The target is a DRBM domain-containing protein from Tulasnella calospora MUT 4182.

Target sequence: MSSKSNKGHPSTQYRLQLNTIEQDGYAKFDIKYEETGPTNKPTWVFVVTVESVHSSLSKSIKIGTSCQGTGSTKGEAKDAACEEMVLLFADYNISPKIGS

Starting minibinder: NIQEQIERLSPEQLAELRRLAREYERVMASRSRVSREEYRRRQREFTQRARELFREFGITMDPENEAIFIHVFFHQVLQQ

Predicted structure:
Amino acid sequence: MSSKSNKGHPSTQYRLQLNTIEQDGYAKFDIKYEETGPTNKPTWVFVVTVESVHSSLSKSIKIGTSCQGTGSTKGEAKDAACEEMVLLFADYNISPKIGS
Amino acid sequence: NIQEQIERLSPEQLAELRRLAREYERVMASRSRVSREEYRRRQREFTQRARELFREFGITMDPENEAIFIHVFFHQVLQQ
């Protein structure tokens, strides 16, 4: 069960953190997804892309930067993509407060 | 459009793209086995190789949807 993995965070927390990054004005994101594979064993891919970024970050994070996630369900793939983008912003010391 | 592009490839080009498609799956599967930094490095390296091969083989990629195109293209290659 992925919800109890050793990665340390519930997957829905990353969706909230990504939303907070947008709400705080650091960036705007585009999310695209597709389903692939046989109908009875689908694989989902989600891609989160930076559409714009605050000028203070423009030397660090480029427009068009993308993070992707895959999974057997739509939710799993979305959570994985959001996690990768949130952790990317954390690498540049943007770690938004949950719920703000 | 993707299937049409695949059907125009020579057997040698298709074989090379199949090898790259299997590499794509290995890179994506490695997420749980390697560090986050190593995973990103593997993804960047793969994307560069895919771009170069697409240029060489004349494969037209949607620049606005590169990551989606790569995923769909290589899954379709493996279904041939």

Every structure and every effect on binding described here comes from computation, not measurement.

We begin with S32R, in the binder's second helix, which is predicted to bind far better than the starting design. Serine makes no lasting contact, whereas arginine reaches the target's E83 and forms a salt bridge. Its neighbor R31 already pairs with target E83 and E84, so the added positive charge plausibly suits this acidic patch. Elsewhere, binder H71 gains a hydrogen bond to target T43, and binder A67 loosens against target V47. This mutant becomes the incumbent, the design we build on and compare against.

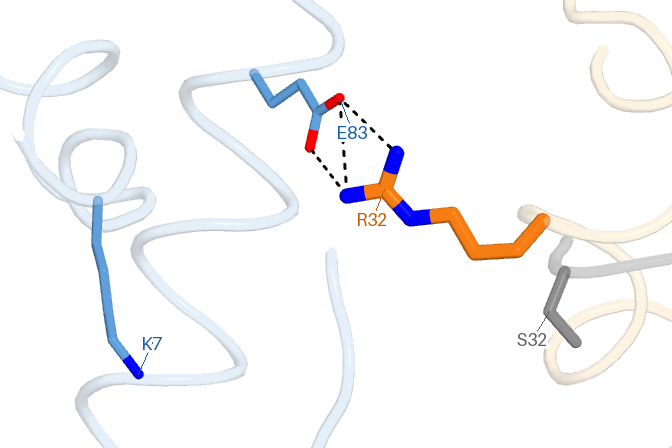
S32R near target K7 and E83, with the old side chain in gray, the new one in orange and target residues in blue. These views use one predicted model apiece and draw its polar contacts as dashes; the description keeps to bonds found in a majority of the models.

R36I, in the binder's third helix, is expected to reduce affinity sharply. The arginine rests against target L87, hydrogen-bonds to its backbone and forms a salt bridge with D91. Isoleucine could offer a greasy surface but neither polar interaction, and the mutant cannot be placed reliably on the target. We keep the incumbent.

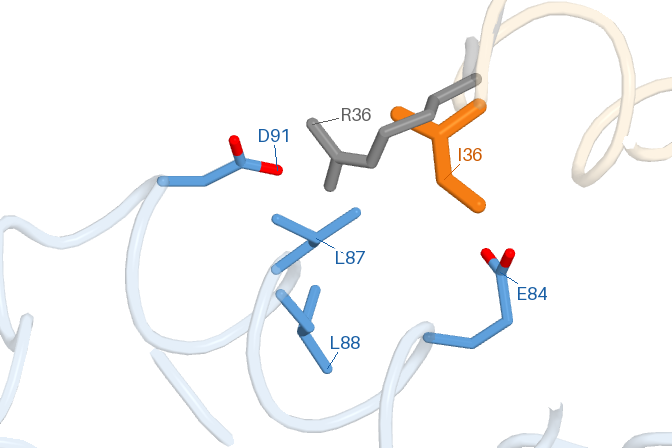
R36I laid onto the incumbent's pose, with target E84, L87, L88 and D91.

With R36Y at the same position, the binder is predicted to bind much worse, and its placement is again uncertain. Tyrosine is large and can donate a hydrogen bond, but it is uncharged. Taken together, the two substitutions suggest that this site needs arginine's flexible reach and its charge opposite target D91.

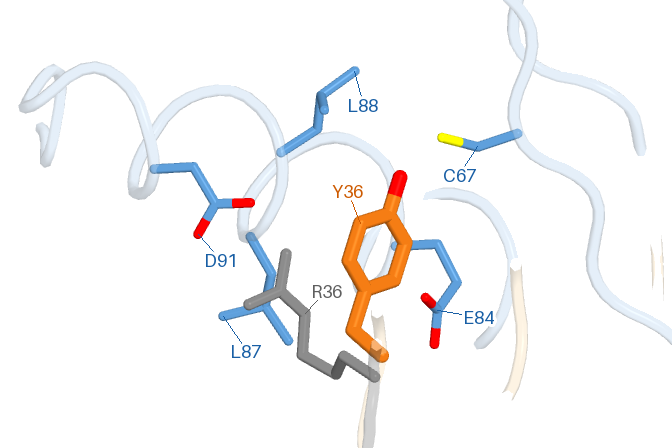
R36Y laid onto the incumbent's pose, with target E84, L87, L88 and D91.

Next we pair A21G in the second helix with A67R in the fourth, and expected affinity falls steeply. A21 has no regular partner on the target, while A67 just grazes target V47 and Q68. Glycine can weaken a helix and arginine needs much more room than alanine, but with no dependable model of the complex, this mutant cannot separate the two.

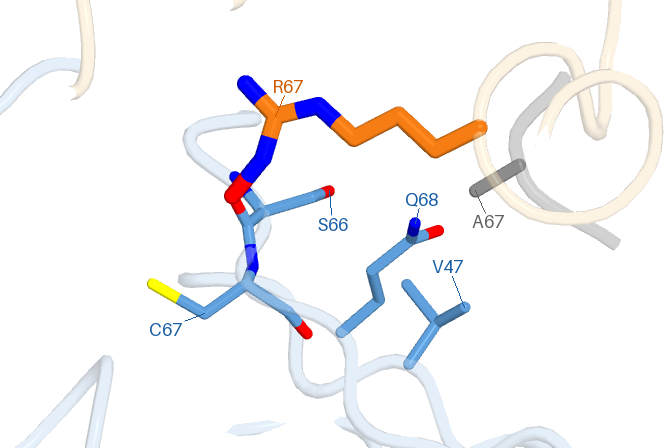
The A67R mutation of this pair, with target V47, S66, C67 and Q68.

A67R alone is also predicted to bind far worse, with no clear way of sitting on the target. So this mutation is enough without the glycine. Alanine's light contact probably reflects a tight space over the target's strands, where a long, charged side chain cannot fit.

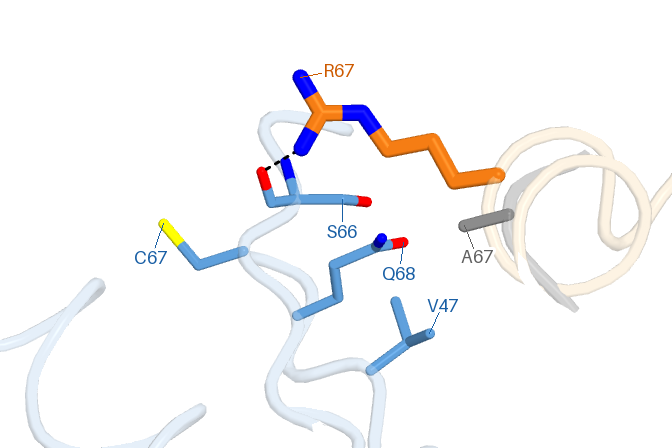
A67R with target V47, S66, C67 and Q68.

H75L, further along the fourth helix, is expected to reduce affinity greatly. Histidine lies against target T36 and T43, and with leucine the binding arrangement becomes uncertain. Threonines present both methyl and hydroxyl groups, so a flat, partly polar ring may suit them better than a branched hydrocarbon does.

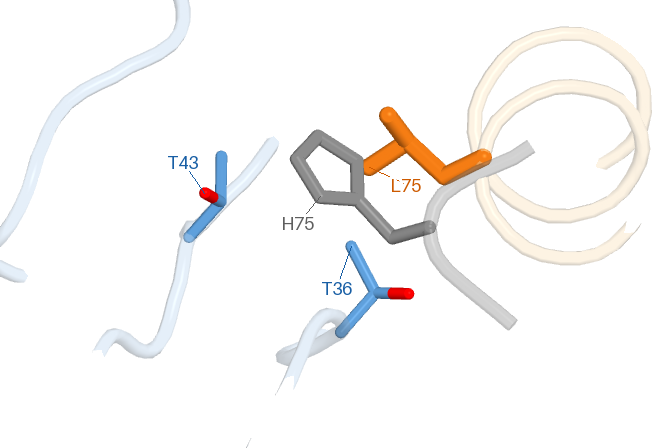
H75L with target T36 and T43.

Now take E64Q, in the loop before the fourth helix: it is predicted to bind much worse. Glutamate and glutamine both only brush target K32, while binder Y39 loses contact with target E84 and binder H71 eases away from T43. Removing a negative charge near a lysine could cost some attraction, but the contacts do not really explain so large an effect.

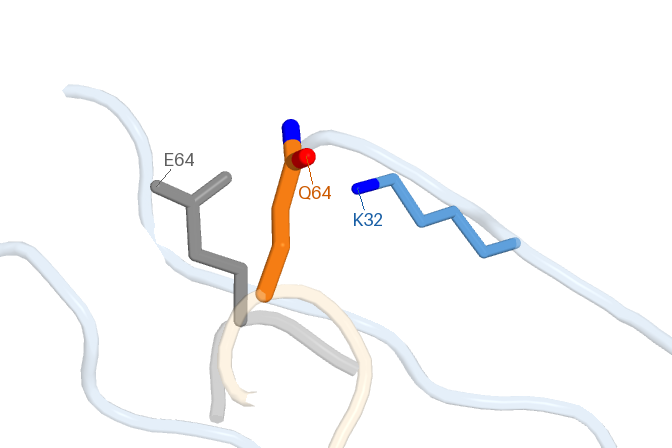
E64Q beside target K32.

Combining A67R with I68L is expected to reduce affinity by a wide margin. Binder I68 spreads across target K32, Y33, E34, V45 and V47, right beside the small A67, and the double mutant finds no convincing placement. Since A67R does this by itself, we learn little about the leucine.

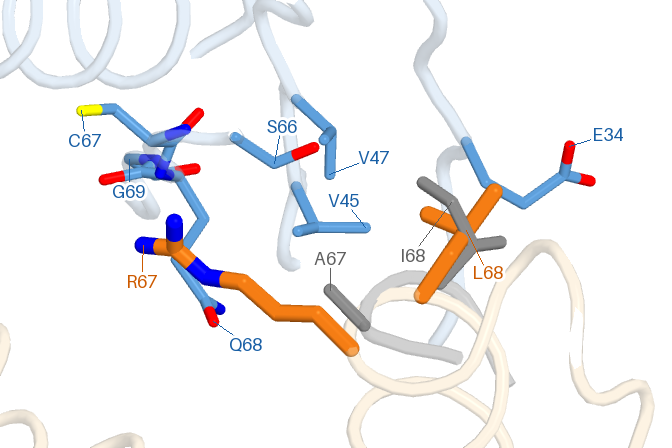
I68L and A67R laid onto the incumbent's pose, with target residues including E34, V45, V47 and Q68.

R31H, back in the second helix, is predicted to bind far worse. Arginine touches target A80 and forms salt bridges with E83 and E84. Histidine still meets A80, and it leans on and hydrogen-bonds to E84, but the salt bridges are gone. Binder H71 also shifts from target T43 toward T36. A shorter, mostly neutral ring seems a poor substitute for a positive charge facing these glutamates.

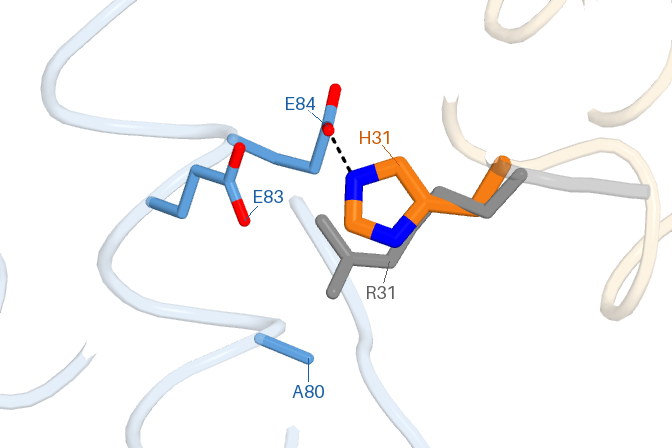
R31H with target A80, E83 and E84.

Put A67R together with H75L, and the mutant is predicted to bind much worse. The alanine near target V47 and Q68 is gone, as is the histidine against T36 and T43, and no trustworthy complex emerges. Each mutation is unfavorable alone, and there is no sign that either rescues the other.

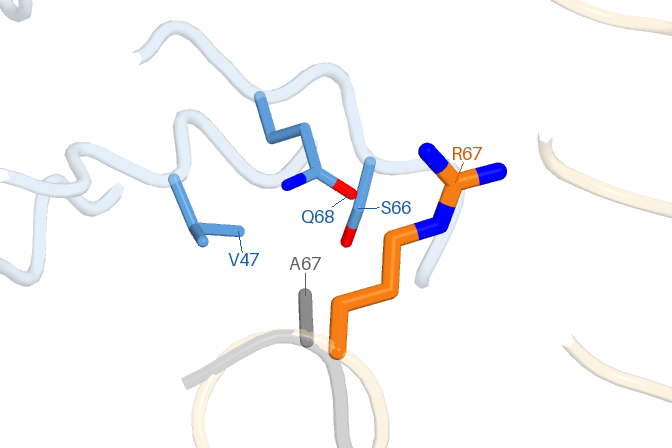
The A67R mutation of this pair laid onto the incumbent's pose, with target V47, S66 and Q68.

Y24S, in the second helix, is expected to reduce affinity heavily. The tyrosine hydrogen-bonds to target Q68; with serine, the binder's position is no longer well defined. Serine keeps a hydroxyl but holds it close to the backbone, probably out of reach of Q68. Losing the ring might also loosen the binder's own fold.

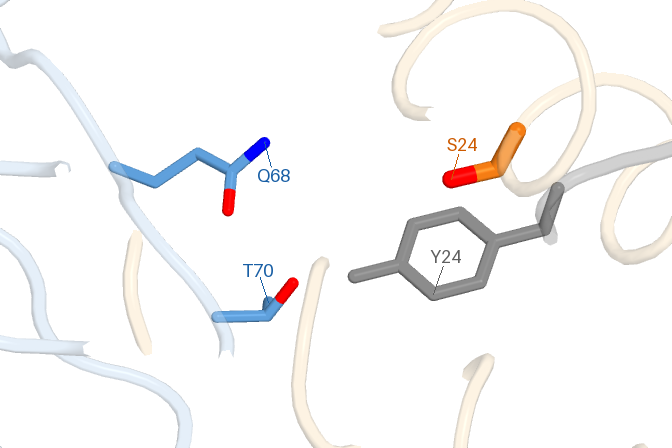
Y24S with target Q68 and T70.

For Q43N with A67R, the prediction is far worse binding. Binder Q43, in the third helix, only skims target Q68, as does A67, and asparagine shortens its side chain by a carbon. The complex cannot be modelled with confidence, but A67R could account for that, so the effect of Q43N remains unknown.

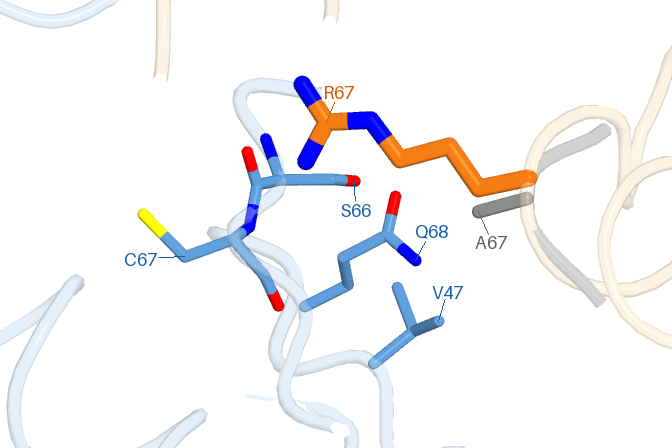
The A67R mutation of this pair laid onto the incumbent's pose, with target V47, S66, C67 and Q68.

M28I and R32K, both in the second helix, are together expected to reduce affinity severely. In the incumbent, M28 lies against target Q68 and R32 pairs with E83; the mutant has no reliable arrangement. Isoleucine is stiffer than methionine, and lysine keeps the charge but offers fewer ways to hydrogen-bond. Either change, or both, could be responsible.

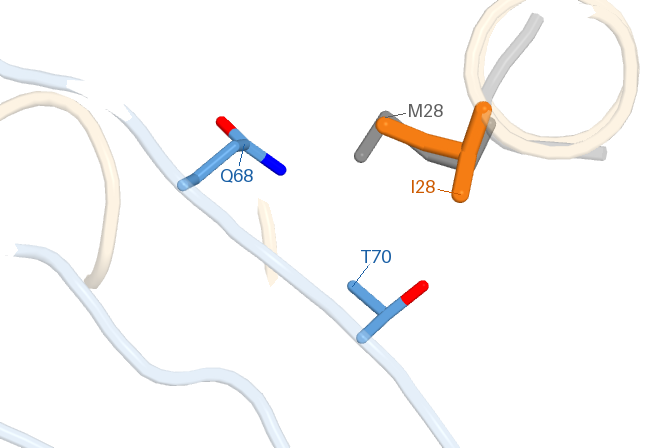
The M28I mutation of this pair, with target Q68 and T70.

D62S, in the loop, together with I68L, in the fourth helix, is predicted to bind better. Neither residue at 62 contacts the target consistently, and leucine covers the same target residues as isoleucine: K32, Y33, E34, V45 and V47. The differences lie elsewhere. Binder H71 now meets target Q68, V72 meets V45 and H75 meets T70, while binder M28, R31 and Y39 draw back from target Q68, A80 and E84, respectively. The fourth helix may be settling more snugly onto the strands, though we cannot credit either mutation alone. This is our new incumbent, carrying S32R, D62S and I68L.

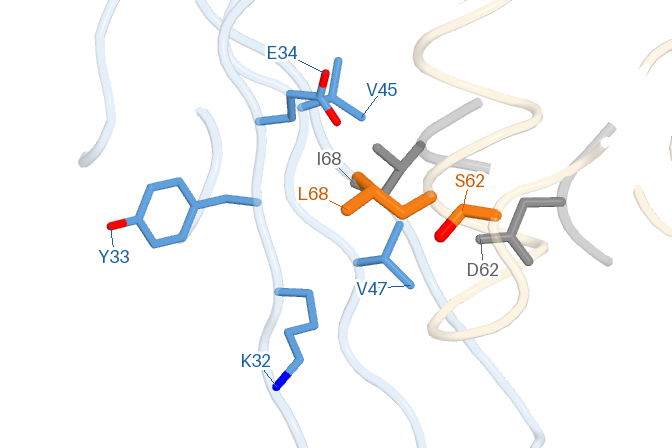
I68L and D62S, with target K32, Y33, E34, V45 and V47.

From there, L68K is expected to reduce affinity drastically. Leucine covers target V45 and V47 and the stretch from K32 to E34, whereas the lysine mutant cannot be positioned with any certainty. Despite the nearby E34, a charge is probably unwelcome over the valines and beside the target's own lysine.

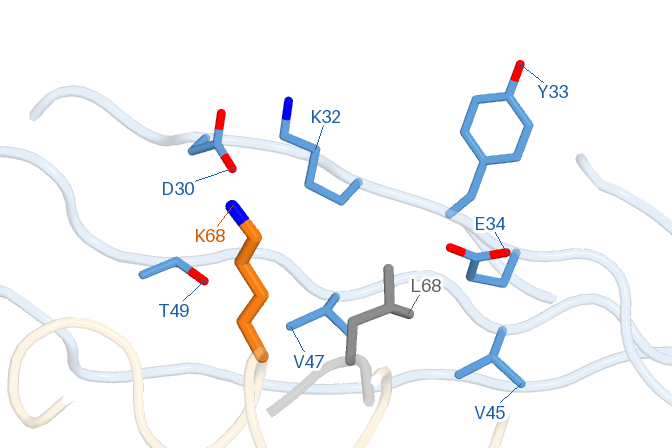
L68K with target residues including K32, Y33, E34, V45 and V47.

M28P is predicted to bind far worse than the incumbent. Methionine by now only grazes target Q68, and proline makes no lasting contact. The larger change is a turn further along the helix, where binder R31 loses its salt bridges to target E83 and E84, although R32 picks one up with E84. Proline likely distorts the second helix and displaces these arginines.

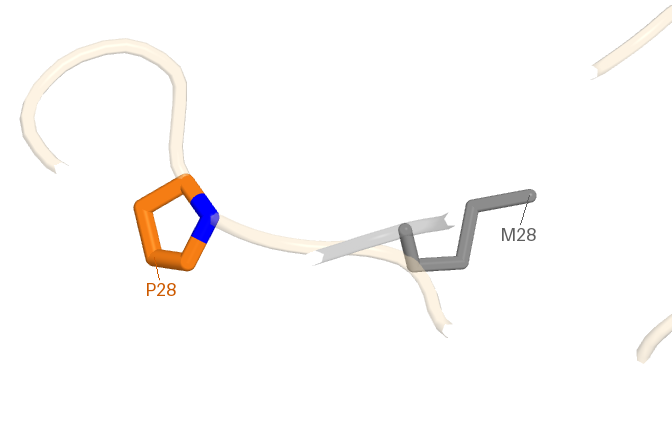
M28P, with the incumbent laid onto the mutant's pose and no target residue near enough to be drawn.

When R31F is combined with H75P, expected affinity drops a long way. Phenylalanine still touches target E84 but cannot keep arginine's salt bridges, even as binder R32 gains one with E83. Proline gives up histidine's contacts with target T43, V45 and T70, and binder Q79 loses its hydrogen bond to the backbone of target G37, perhaps because the fourth helix bends. Both the acidic patch and the strands are affected, so we cannot apportion the loss.

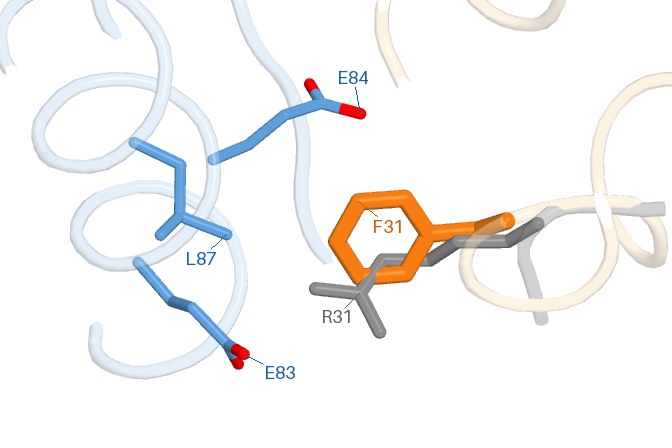
The R31F mutation of this pair, with target E83, E84 and L87.

V72R with H75Q, both in the fourth helix, is predicted to bind much worse. Arginine gains a salt bridge with target E34 but loses valine's contact with V45. Glutamine touches target T36 in place of T43, V45 and T70. Binder L68 also comes away from target Y33, V45 and V47, although M28, R31 and Y39 recover their earlier contacts. The new salt bridge apparently cannot repay the lost fit against the strands, but neither mutation is tested alone.

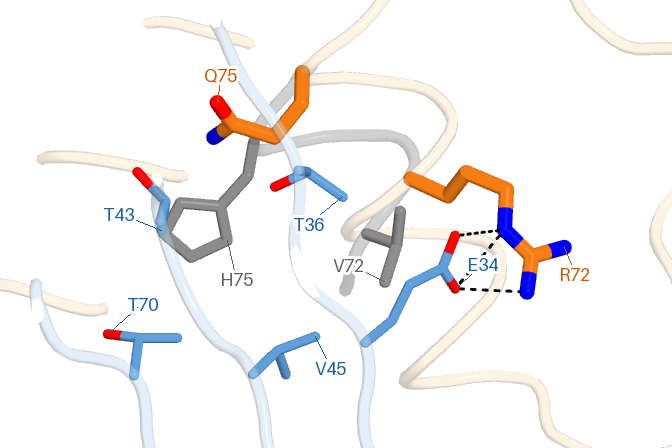
H75Q and V72R, with target E34, T36, T43, V45 and T70.

The best design overall therefore carries S32R, D62S and I68L. It is predicted to bind far better than the starting design, and its interface is modelled with confidence.

Final sequence: NIQEQIERLSPEQLAELRRLAREYERVMASRRRVSREEYRRRQREFTQRARELFREFGITMSPENEALFIHVFFHQVLQQ

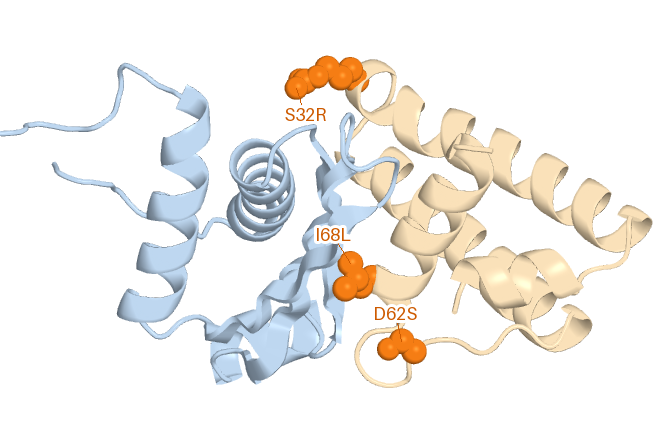
The final complex, with the target in pale blue, the binder in pale orange and the side chains that differ from the start as orange spheres.

So what does this target want? On its helical side, the predictions favor arginines: binder R31 against target E83 and E84, and binder R36 and R40 against D91, lying along L87 and L88, respectively. R40 is never varied, so its role rests on contacts alone. Arginine at binder position 32 is favored too, although its salt bridge with E83 is not a steady feature of the final model.

On the target's strands, the predictions favor a close, uncharged fit from the fourth helix. That means leucine or isoleucine at binder position 68 over target V45 and V47, a small alanine at 67 and histidine at 75, along with V72, H71 and Q79, which meet target V45, Q68 and the G37 backbone. Binder Y24 and E64 are also worth keeping, though the reason for E64 is unclear.

The predictions argue against neutral replacements for R31 or R36, long charged side chains at 67 or 68, and proline within the contacting helices. They also caution against trading a snug fit on the strands for an extra salt bridge.